# Tuning a three-helix minibinder against a membrane-bound protein

The starting design is a 79-residue minibinder whose three helices lie against the helices of its target, a membrane-bound protein (possibly a single domain of it).

Target: MNNSNQQALLKLQEIESTLQERENSAAELKKVVDELKGIVQDIDKKMAISEEKQSHLFYRIEHLEQELEDLEAKDEKGDDRQRKLVENALMVVLGGLISYIFSLASKH

Starting design: SPEEENARRRRRIARILEVVLKIIKEELPPDDPIAIELIEIVSEMIAIYKNEDDTEEVRYRKIFKALLRLIKVLKRAAQ

Predicted starting complex, target first:
């Protein structure tokens, strides 16, 4: 096999691997979007009741802030339990952020 | 392995943050001071979760501080 043909074949194999990786990334992005849609739909269902529910969400976020500050004062080494708590709090806060953003969009 | 599972979880969280960042940029005015602060904080969180050189303890401390900042911005925006 000629060197130019060998280099072309190797390049085509590289491109094929790159395309497969892009397809996997798109599938993972869809899963992430579906997860976020589920969180937003749960918040929206709760908010469809009243503006009072939205105020309760922000009270929950403020309570989470206090718990995180208390945790910071105790121990900052970040064991597995504390990491899970912080990441769960992050998801709740991101859900609240999305709810806030779309609450603005729907106001007159 | 535990290390591979942690890496997958970090990548998933980074992708969630990227979707949130896209929503902020698309739905809020680009000159809104709140939008600017949210973009900075969420972009920092993405970088923290994508960093492969930091130890888990360093990453935890960085994300903890960024999360508190995000909460404070949300509280200001709600007022």
């Amino acid at each position: 096999m000629n060197n130019s043909n060998q280099q072309a074949l190797l390049k085509l194999q590289e491109i094929e691997s790159t395309l497969q990786e892009r397809e996997n990334s798109a599938a993972e992005l869809k899963k992430v979007v579906d997860e976020l849609k589920g969180i937003v739909q749960d918040i929206d269902k709760k908010m469809a009741i009243s503006e009072e529910k939205q105020s309760h969400l922000f009270y929950r976020i403020e309570h989470l802030e206090q718990e995180l500050e208390d945790l910071e004062a105790k121990d900052e080494k970040g064991d597995d339990r504390q990491r899970k708590l912080v990441e769960n709090a992050l998801m709740v806060v991101l859900g609240g952020l999305i709810s806030y953003i779309f609450s603005l969009a729907s106001k007159h | 392995s535990p290390e591979e599972e942690n890496a997958r979880r970090r990548r998933r969280i980074a992708r969630i943050l990227e979707v949130v960042l896209k929503i902020i940029k698309e739905e809020l005015p680009p000159d809104d001071p709140i939008a600017i602060e949210l973009i900075e904080i969420v972009s920092e969180m993405i970088a923290i979760y994508k960093n492969e050189d930091d130890t888990e303890e360093v990453r935890y401390r960085k994300i903890f501080k960024a999360l508190l900042r995000l909460i404070k911005v949300l509280k200001r925006a709600a007022q």

Binder helix 1 runs along the target's hydrophobic M91, L94, I98 and I101 and forms salt bridges with its E28, E35 and E87. Helix 2 touches target E87, L90 and L97. Helix 3 spans the target's stretch from F58 to E72, the loop after it, and the helix carrying V86, V93 and Y100.

All structures and changes in binding here come from computation, and none has been checked by experiment. Each candidate is made from the current lead, the best design so far, and compared with it. Mutations always refer to the binder.

## F64->L and K72->R

Do these mutations affect how the binder binds the target? They seem to: predicted binding improves greatly. Binder K72 only grazes target E65 and E69, whereas arginine, with its longer reach and broad charged tip, forms salt bridges with both. Leucine at 64 keeps phenylalanine's contacts with target L68, L71 and E72 but gives up V86. The bridges are a plausible source of the gain, though neither mutation is tested alone. Both carry forward in the current lead.

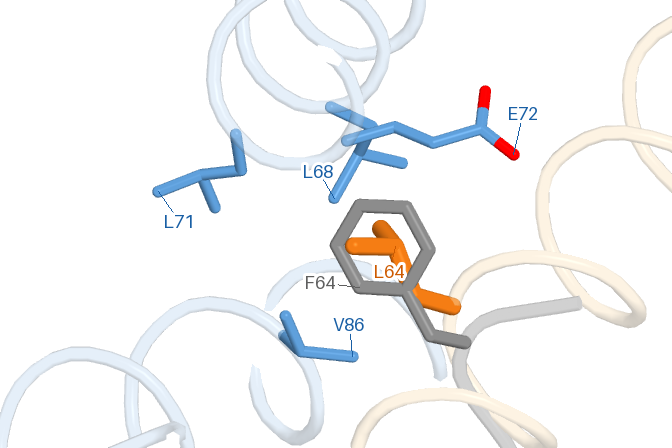
F64->L, with the old side chain in gray, the new one in orange, and target L68, L71, E72 and V86 in blue. The close-ups each come from a single predicted structure, whose polar contacts are dashed; the discussion ignores those that don't recur across predictions.

## R15->K, E26->D, R61->F and L67->R

Does this set confer improved recognition of the target? No, predicted recognition worsens sharply, and no reliable bound arrangement emerges. In the current lead, binder L67 sits among target L68, A89, L90 and V93, where burying a charge would probably be costly. Phenylalanine at 61 also cannot reproduce arginine's salt bridge with target D75.

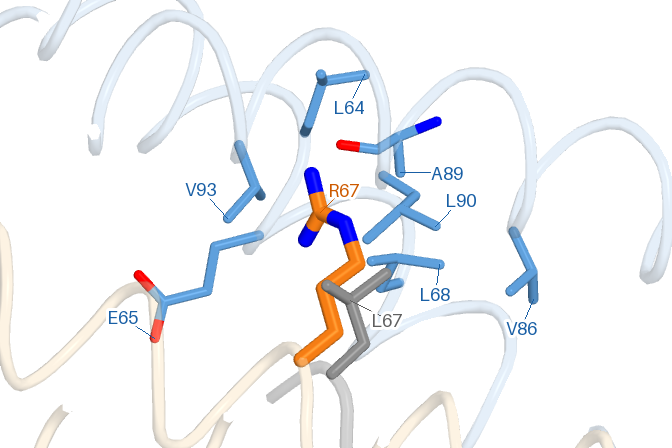
L67->R beside target L68, A89, L90 and V93.

## I23->T, E57->D, L67->V and A78->M

How do these mutations change binding? They boost it in the prediction. Methionine at 78 extends alanine's contact with target F58 to L57. Aspartate at 57 stays against target K77 and adds a hydrogen bond to the backbone of G78. The other positions shed contacts: threonine at 23 keeps target I98 and I101 but leaves I15 and F102, while valine at 67 keeps target L68 and L90 but leaves A89 and V93. Gains near the ends of helix 3 may outweigh those losses. All four mutations join the current lead.

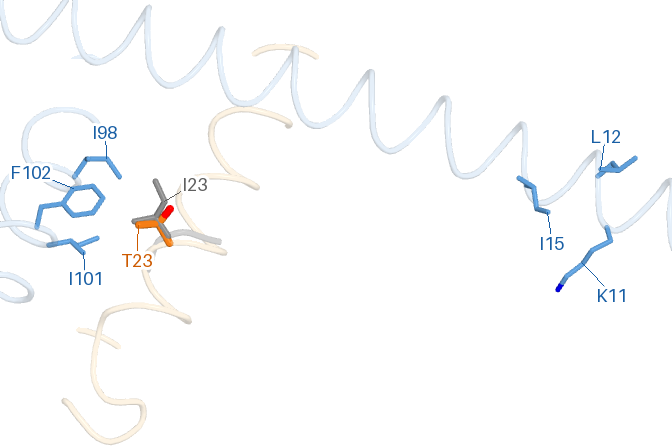
I23->T beside target I15, I98, I101 and F102.

## K65->F and R72->I

Does this pair affect binding? It seems to: modelled binding weakens greatly. Position 65 only brushes target E72, whether lysine or phenylalanine. Isoleucine at 72, however, forfeits arginine's salt bridges with target E65 and E69. Leaving that acidic patch without its partner is the likelier cause, and neither mutation is kept.

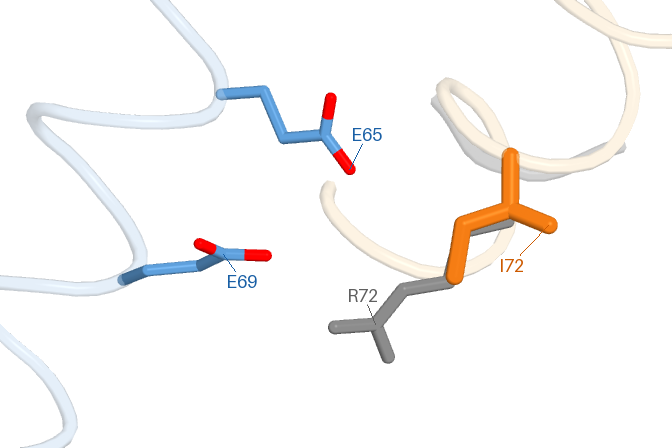
R72->I beside target E65 and E69.

## I16->L and I34->L

Do these two leucines improve recognition? No; predicted recognition is about the same. Position 16 keeps target M91 and trades V32 for L94, one hydrophobic neighbor for another. Position 34 goes from having no stable target contact to skimming Y100. The current lead stays.

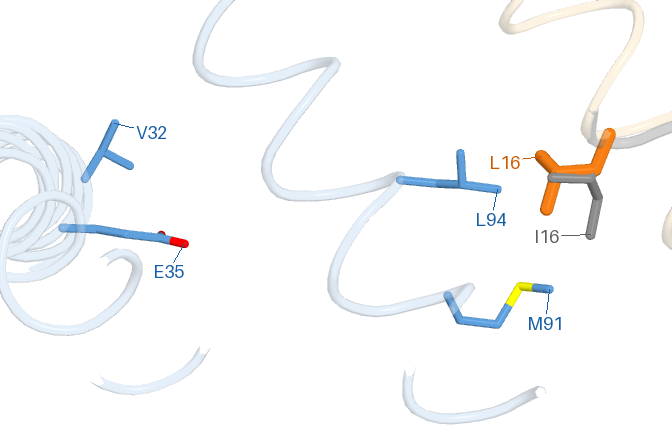
I16->L beside target V32, E35, M91 and L94.

## I34->L and L74->Y

What does this pair do to binding? It leaves computed binding roughly as is. Leucine at 74 touches target L97 and Y100; tyrosine keeps L97 and spreads to F58, I61, V93 and G96. Meanwhile, the previously unengaged position 34 picks up target Y100. The contacts do not explain why this broader footprint brings no benefit, and the pair is not carried forward.

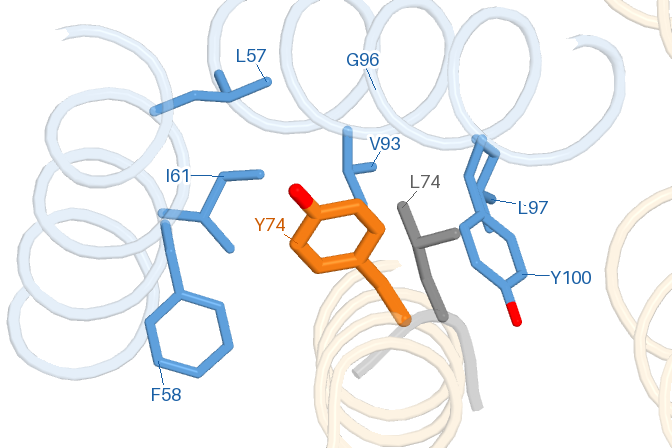
L74->Y among target F58, I61, V93, G96, L97 and Y100.

## I13->L and I24->W

Do these mutations influence binding? Apparently so: predicted binding weakens. Position 13 keeps target E87 but loses M91. Tryptophan at 24 adds target I101 to the existing L97 contact, while binder E27 loses I101 and binder T23 loses target I98. The large ring may gain its place at its neighbors' expense.

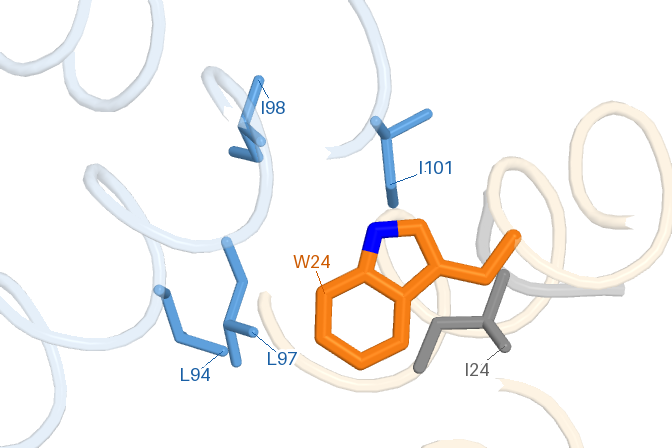
I24->W beside target L94, L97, I98 and I101.

## L17->R, K65->R, I71->V and K75->F

Does this candidate recognize the target better? No, it is predicted to do far worse, and its placement is too uncertain to read new contacts. The old ones suggest why. Binder K75 pairs with target E62 and E65, which phenylalanine cannot do. Arginine at 17 brings charge to a position facing target L94, and valine shortens the side chain reaching target I61, L64 and V93.

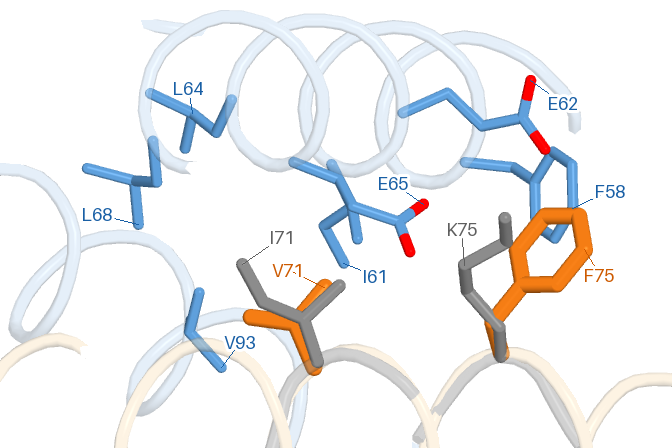
K75->F and I71->V, laid onto the earlier design's pose, near target F58, I61, E62, E65 and V93.

## V19->E, V20->M, R61->H and V67->F

How does binding respond to this set? It erodes severely in the model. Methionine at 20 reaches beyond target L94 to L97 and I98, and phenylalanine at 67 adds target L64, V86, A89 and V93. But histidine at 61 exchanges the salt bridge with target D75 for a backbone hydrogen bond to E76, and position 19 loses its faint touch on target V32. Crowding may contribute, since binder I16 and T23 also lose hydrophobic contacts.

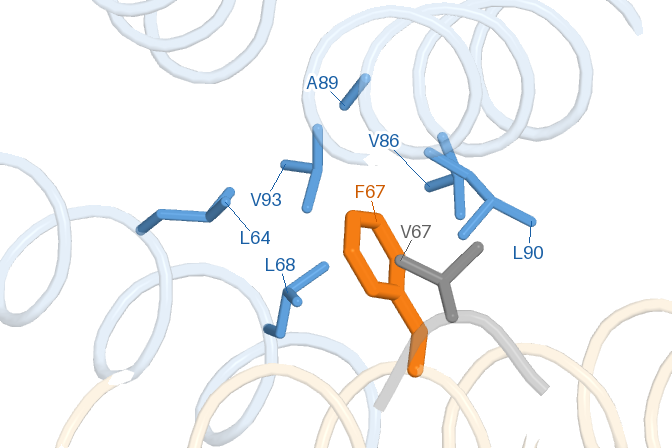
V67->F among target L64, L68, V86, A89, L90 and V93.

## I16->K and R61->K

Do these two lysines affect binding? They don't appear to in the prediction. Lysine at 16 preserves isoleucine's contacts with target V32 and M91, as its long hydrocarbon stem allows, and adds a salt bridge with E35. Lysine at 61 maintains the bridge with target D75. Binder T23 loses target I98, and with no net gain the current lead stands.

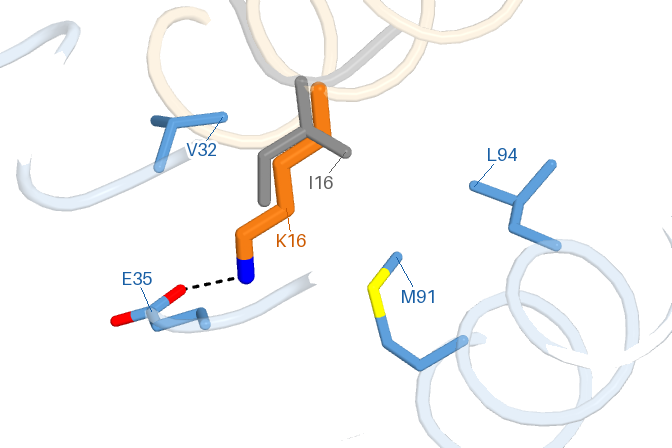
I16->K beside target V32, E35 and M91.

## I16->F and V67->M

Does this pair confer better recognition? No, computed recognition is much worse. Phenylalanine at 16 trades target V32 for L94, and methionine at 67 adds target A89. Elsewhere, binder D57 loses its hydrogen bond to target G78, and binder R9 moves from target R83 toward K84 and N88. Leucine at 16 makes the same trade harmlessly, so added bulk at either mutated position is a likelier explanation than the trade itself.

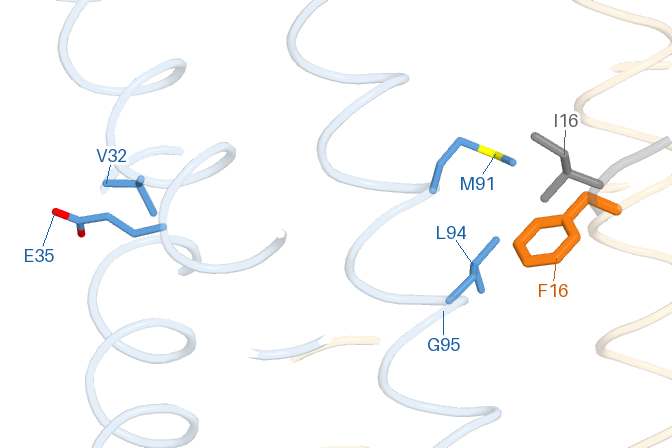
I16->F beside target V32, M91 and L94.

## R9->Q, V20->L, I63->F and K75->Y

What happens to binding with these mutations? Predicted binding falls steeply, with no dependable model of the complex. Neutral side chains cannot sustain the salt bridges from binder R9 to target E87 or from binder K75 to target E62 and E65. Positions 20 and 63 also grow, next to target L94 and V86 respectively, so lost charge and added bulk cannot be separated.

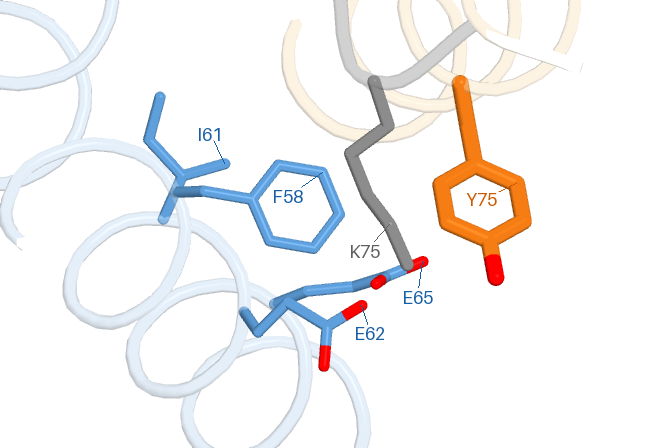
K75->Y, laid onto the earlier design's pose, near target F58, I61, E62 and E65.

## T23->F and L68->Y

Do these aromatic side chains alter binding? They seem to: it is predicted to be much weaker. Phenylalanine at 23 keeps target I98 and I101 and adds K11 and F102. Tyrosine at 68 keeps target E65 and E69 but loses target L68 and E72. Nearby, the bridges from binder R72 to target E69 and from binder K75 to target E62 disappear, suggesting that helix 3 sits less snugly.

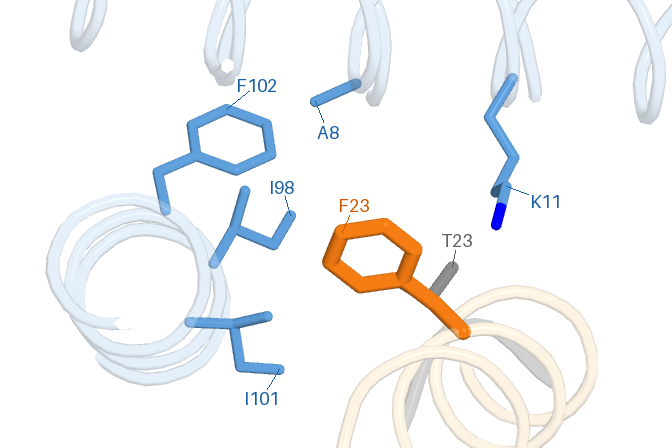
T23->F beside target K11, I98, I101 and F102.

## R12->Q, I13->M, L64->W and M78->T

Is recognition improved by this set? No, modelled recognition declines sharply. Glutamine at 12 loses the salt bridge with target E35, methionine at 13 trades target E87 for L90, and threonine at 78 trades target L57 for Y100. Binder R9 also loses its bridge with target E87. Tryptophan at 64 adds target V86, a contact the original phenylalanine also has, but this apparently cannot offset the losses.

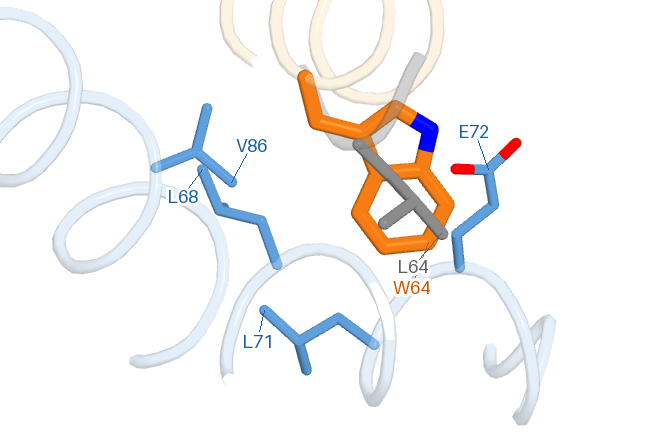
L64->W beside target L68, L71, E72 and V86.

## E27->P and R61->L

How does this pair change binding? It erodes predicted binding. Proline at 27 keeps target I101 and adds F102, though it may strain the end of helix 1. Leucine at 61 merely skims target D75 and E76, where arginine forms a salt bridge with D75. Either change could account for the decline.

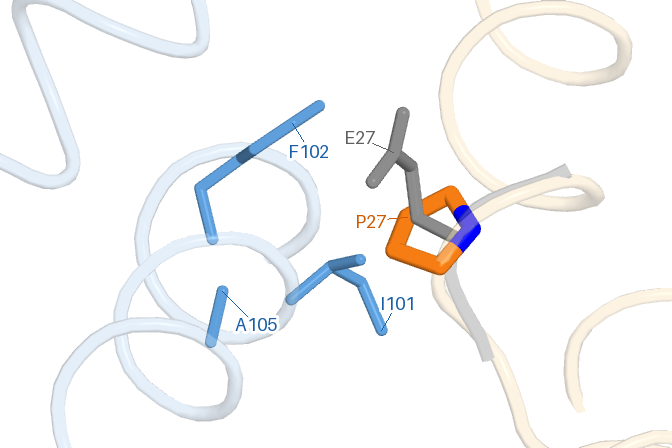
E27->P beside target I101, F102 and A105.

## D57->Q, L64->R, I71->P and M78->S

Do these mutations matter for binding? It seems so: computed binding weakens drastically, and the binder finds no convincing position. Proline probably disrupts helix 3 just where isoleucine meets target I61, L64, E65 and V93. Arginine at 64 introduces charge beside target L68 and L71, and the other mutations put contacts with target G78 and L57 at risk.

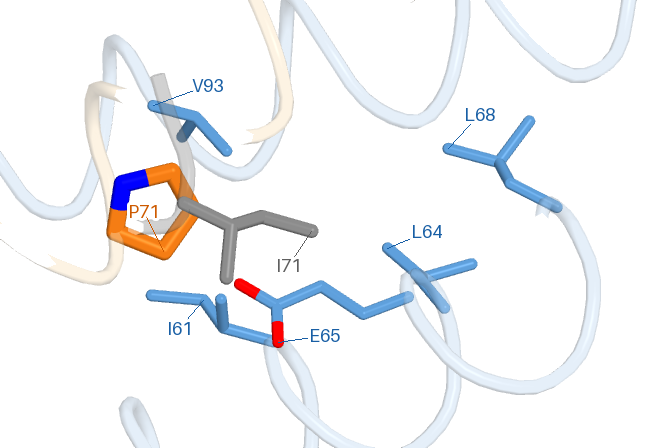
I71->P beside target I61, L64, E65 and V93.

## L68->A and I71->H

Does this pair give better recognition? No, predicted recognition worsens greatly. Alanine at 68 loses leucine's hold on target E65, L68, E69 and E72. The more polar histidine at 71 retains target I61 but not L64, E65 or V93. Binder R72 again loses its bridge with target E69, so packing in the middle of helix 3 may support the neighboring charge pairs.

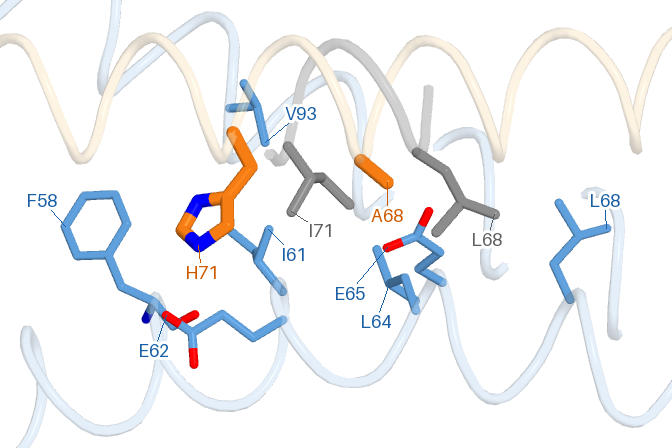
I71->H and L68->A near target I61, L64, E65, L68 and V93.

## R9->N, V20->N, Y60->V and I71->F

What does this set do to binding? It erodes modelled binding severely. The binder shifts, and phenylalanine at 71 meets target E35 and I39 instead of the site around I61 and V93. Valine at 60 loses tyrosine's contacts with target G78 and Q82. Asparagine at 9 reduces the salt bridge with target E87 to a hydrogen bond, while asparagine at 20 sets a polar group against target L94 and I98. No single mutation can be blamed for the shift.

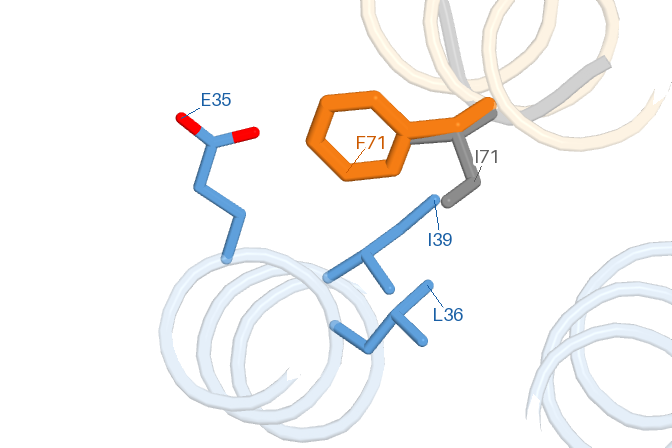
I71->F, with the old binder laid onto the new pose, near target E35, L36 and I39.

## I16->T, L28->V, I34->F and L68->G

Does this combination affect binding? It appears to: predicted binding is far weaker. Threonine at 16 keeps target V32 and M91 and adds L36, valine at 28 keeps target I101, and phenylalanine at 34 gains target Y100. Glycine at 68, however, has almost no contact left, and binder R72 loses its bridges with target E65 and E69. Lacking a side chain and tending to loosen helices, glycine is the main suspect.

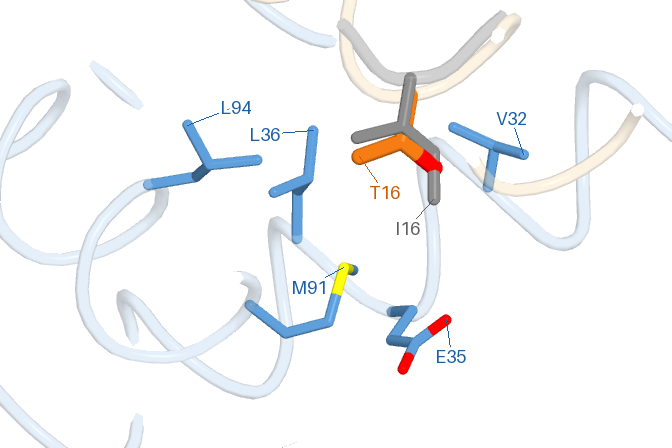
I16->T beside target V32, L36 and M91.

## The design with I23->T, E57->D, F64->L, L67->V, K72->R and A78->M

The best design overall is the third candidate, which includes the first candidate's mutations. It is predicted to bind far better than the starting design, and its interface is modelled with confidence.

Final design: SPEEENARRRRRIARILEVVLKTIKEELPPDDPIAIELIEIVSEMIAIYKNEDDTEDVRYRKILKAVLRLIRVLKRAMQ

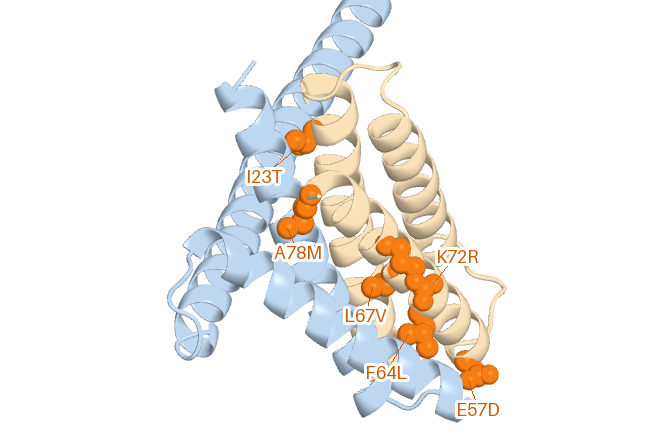
The whole final complex, with the target in pale blue, the binder in pale orange, and side chains that differ from the start as orange spheres.

What does this target want from a binder? The predictions favor a helix 3 with medium-sized aliphatic side chains at its center: binder L64, V67, L68 and I71, facing the surface around target I61, L68, L71, L90 and V93. Positive charges flank them, with binder R72 and K75 meeting target E62, E65 and E69, and arginine or lysine at 61 meeting target D75. Toward the helix ends, binder D57 and Y60 hold the region around target G78, and binder M78 reaches target L57 and F58.

On helix 1, the favored designs keep R9 and R12 paired with target E87 and E35, and modest hydrophobic side chains at 13, 17, 20 and 24 against target M91, L94 and L97. Helix 2 supports them through L38, M45 and Y49. There is some latitude: position 16 accepts leucine or lysine, 34 accepts leucine, and 74 accepts tyrosine, all without a predicted gain.

The predictions disfavor candidates that remove the positive partners of the target's acidic residues, replace binder L68 or I71, put arginine at the hydrophobic positions 17, 64 or 67, or add large rings at 16, 23, 24, 64 or 67. Because the mutations come in groups, these are patterns rather than isolated effects. Across them, preserved salt bridges and well-fitted packing go with better predicted binding more reliably than a larger set of contacts does.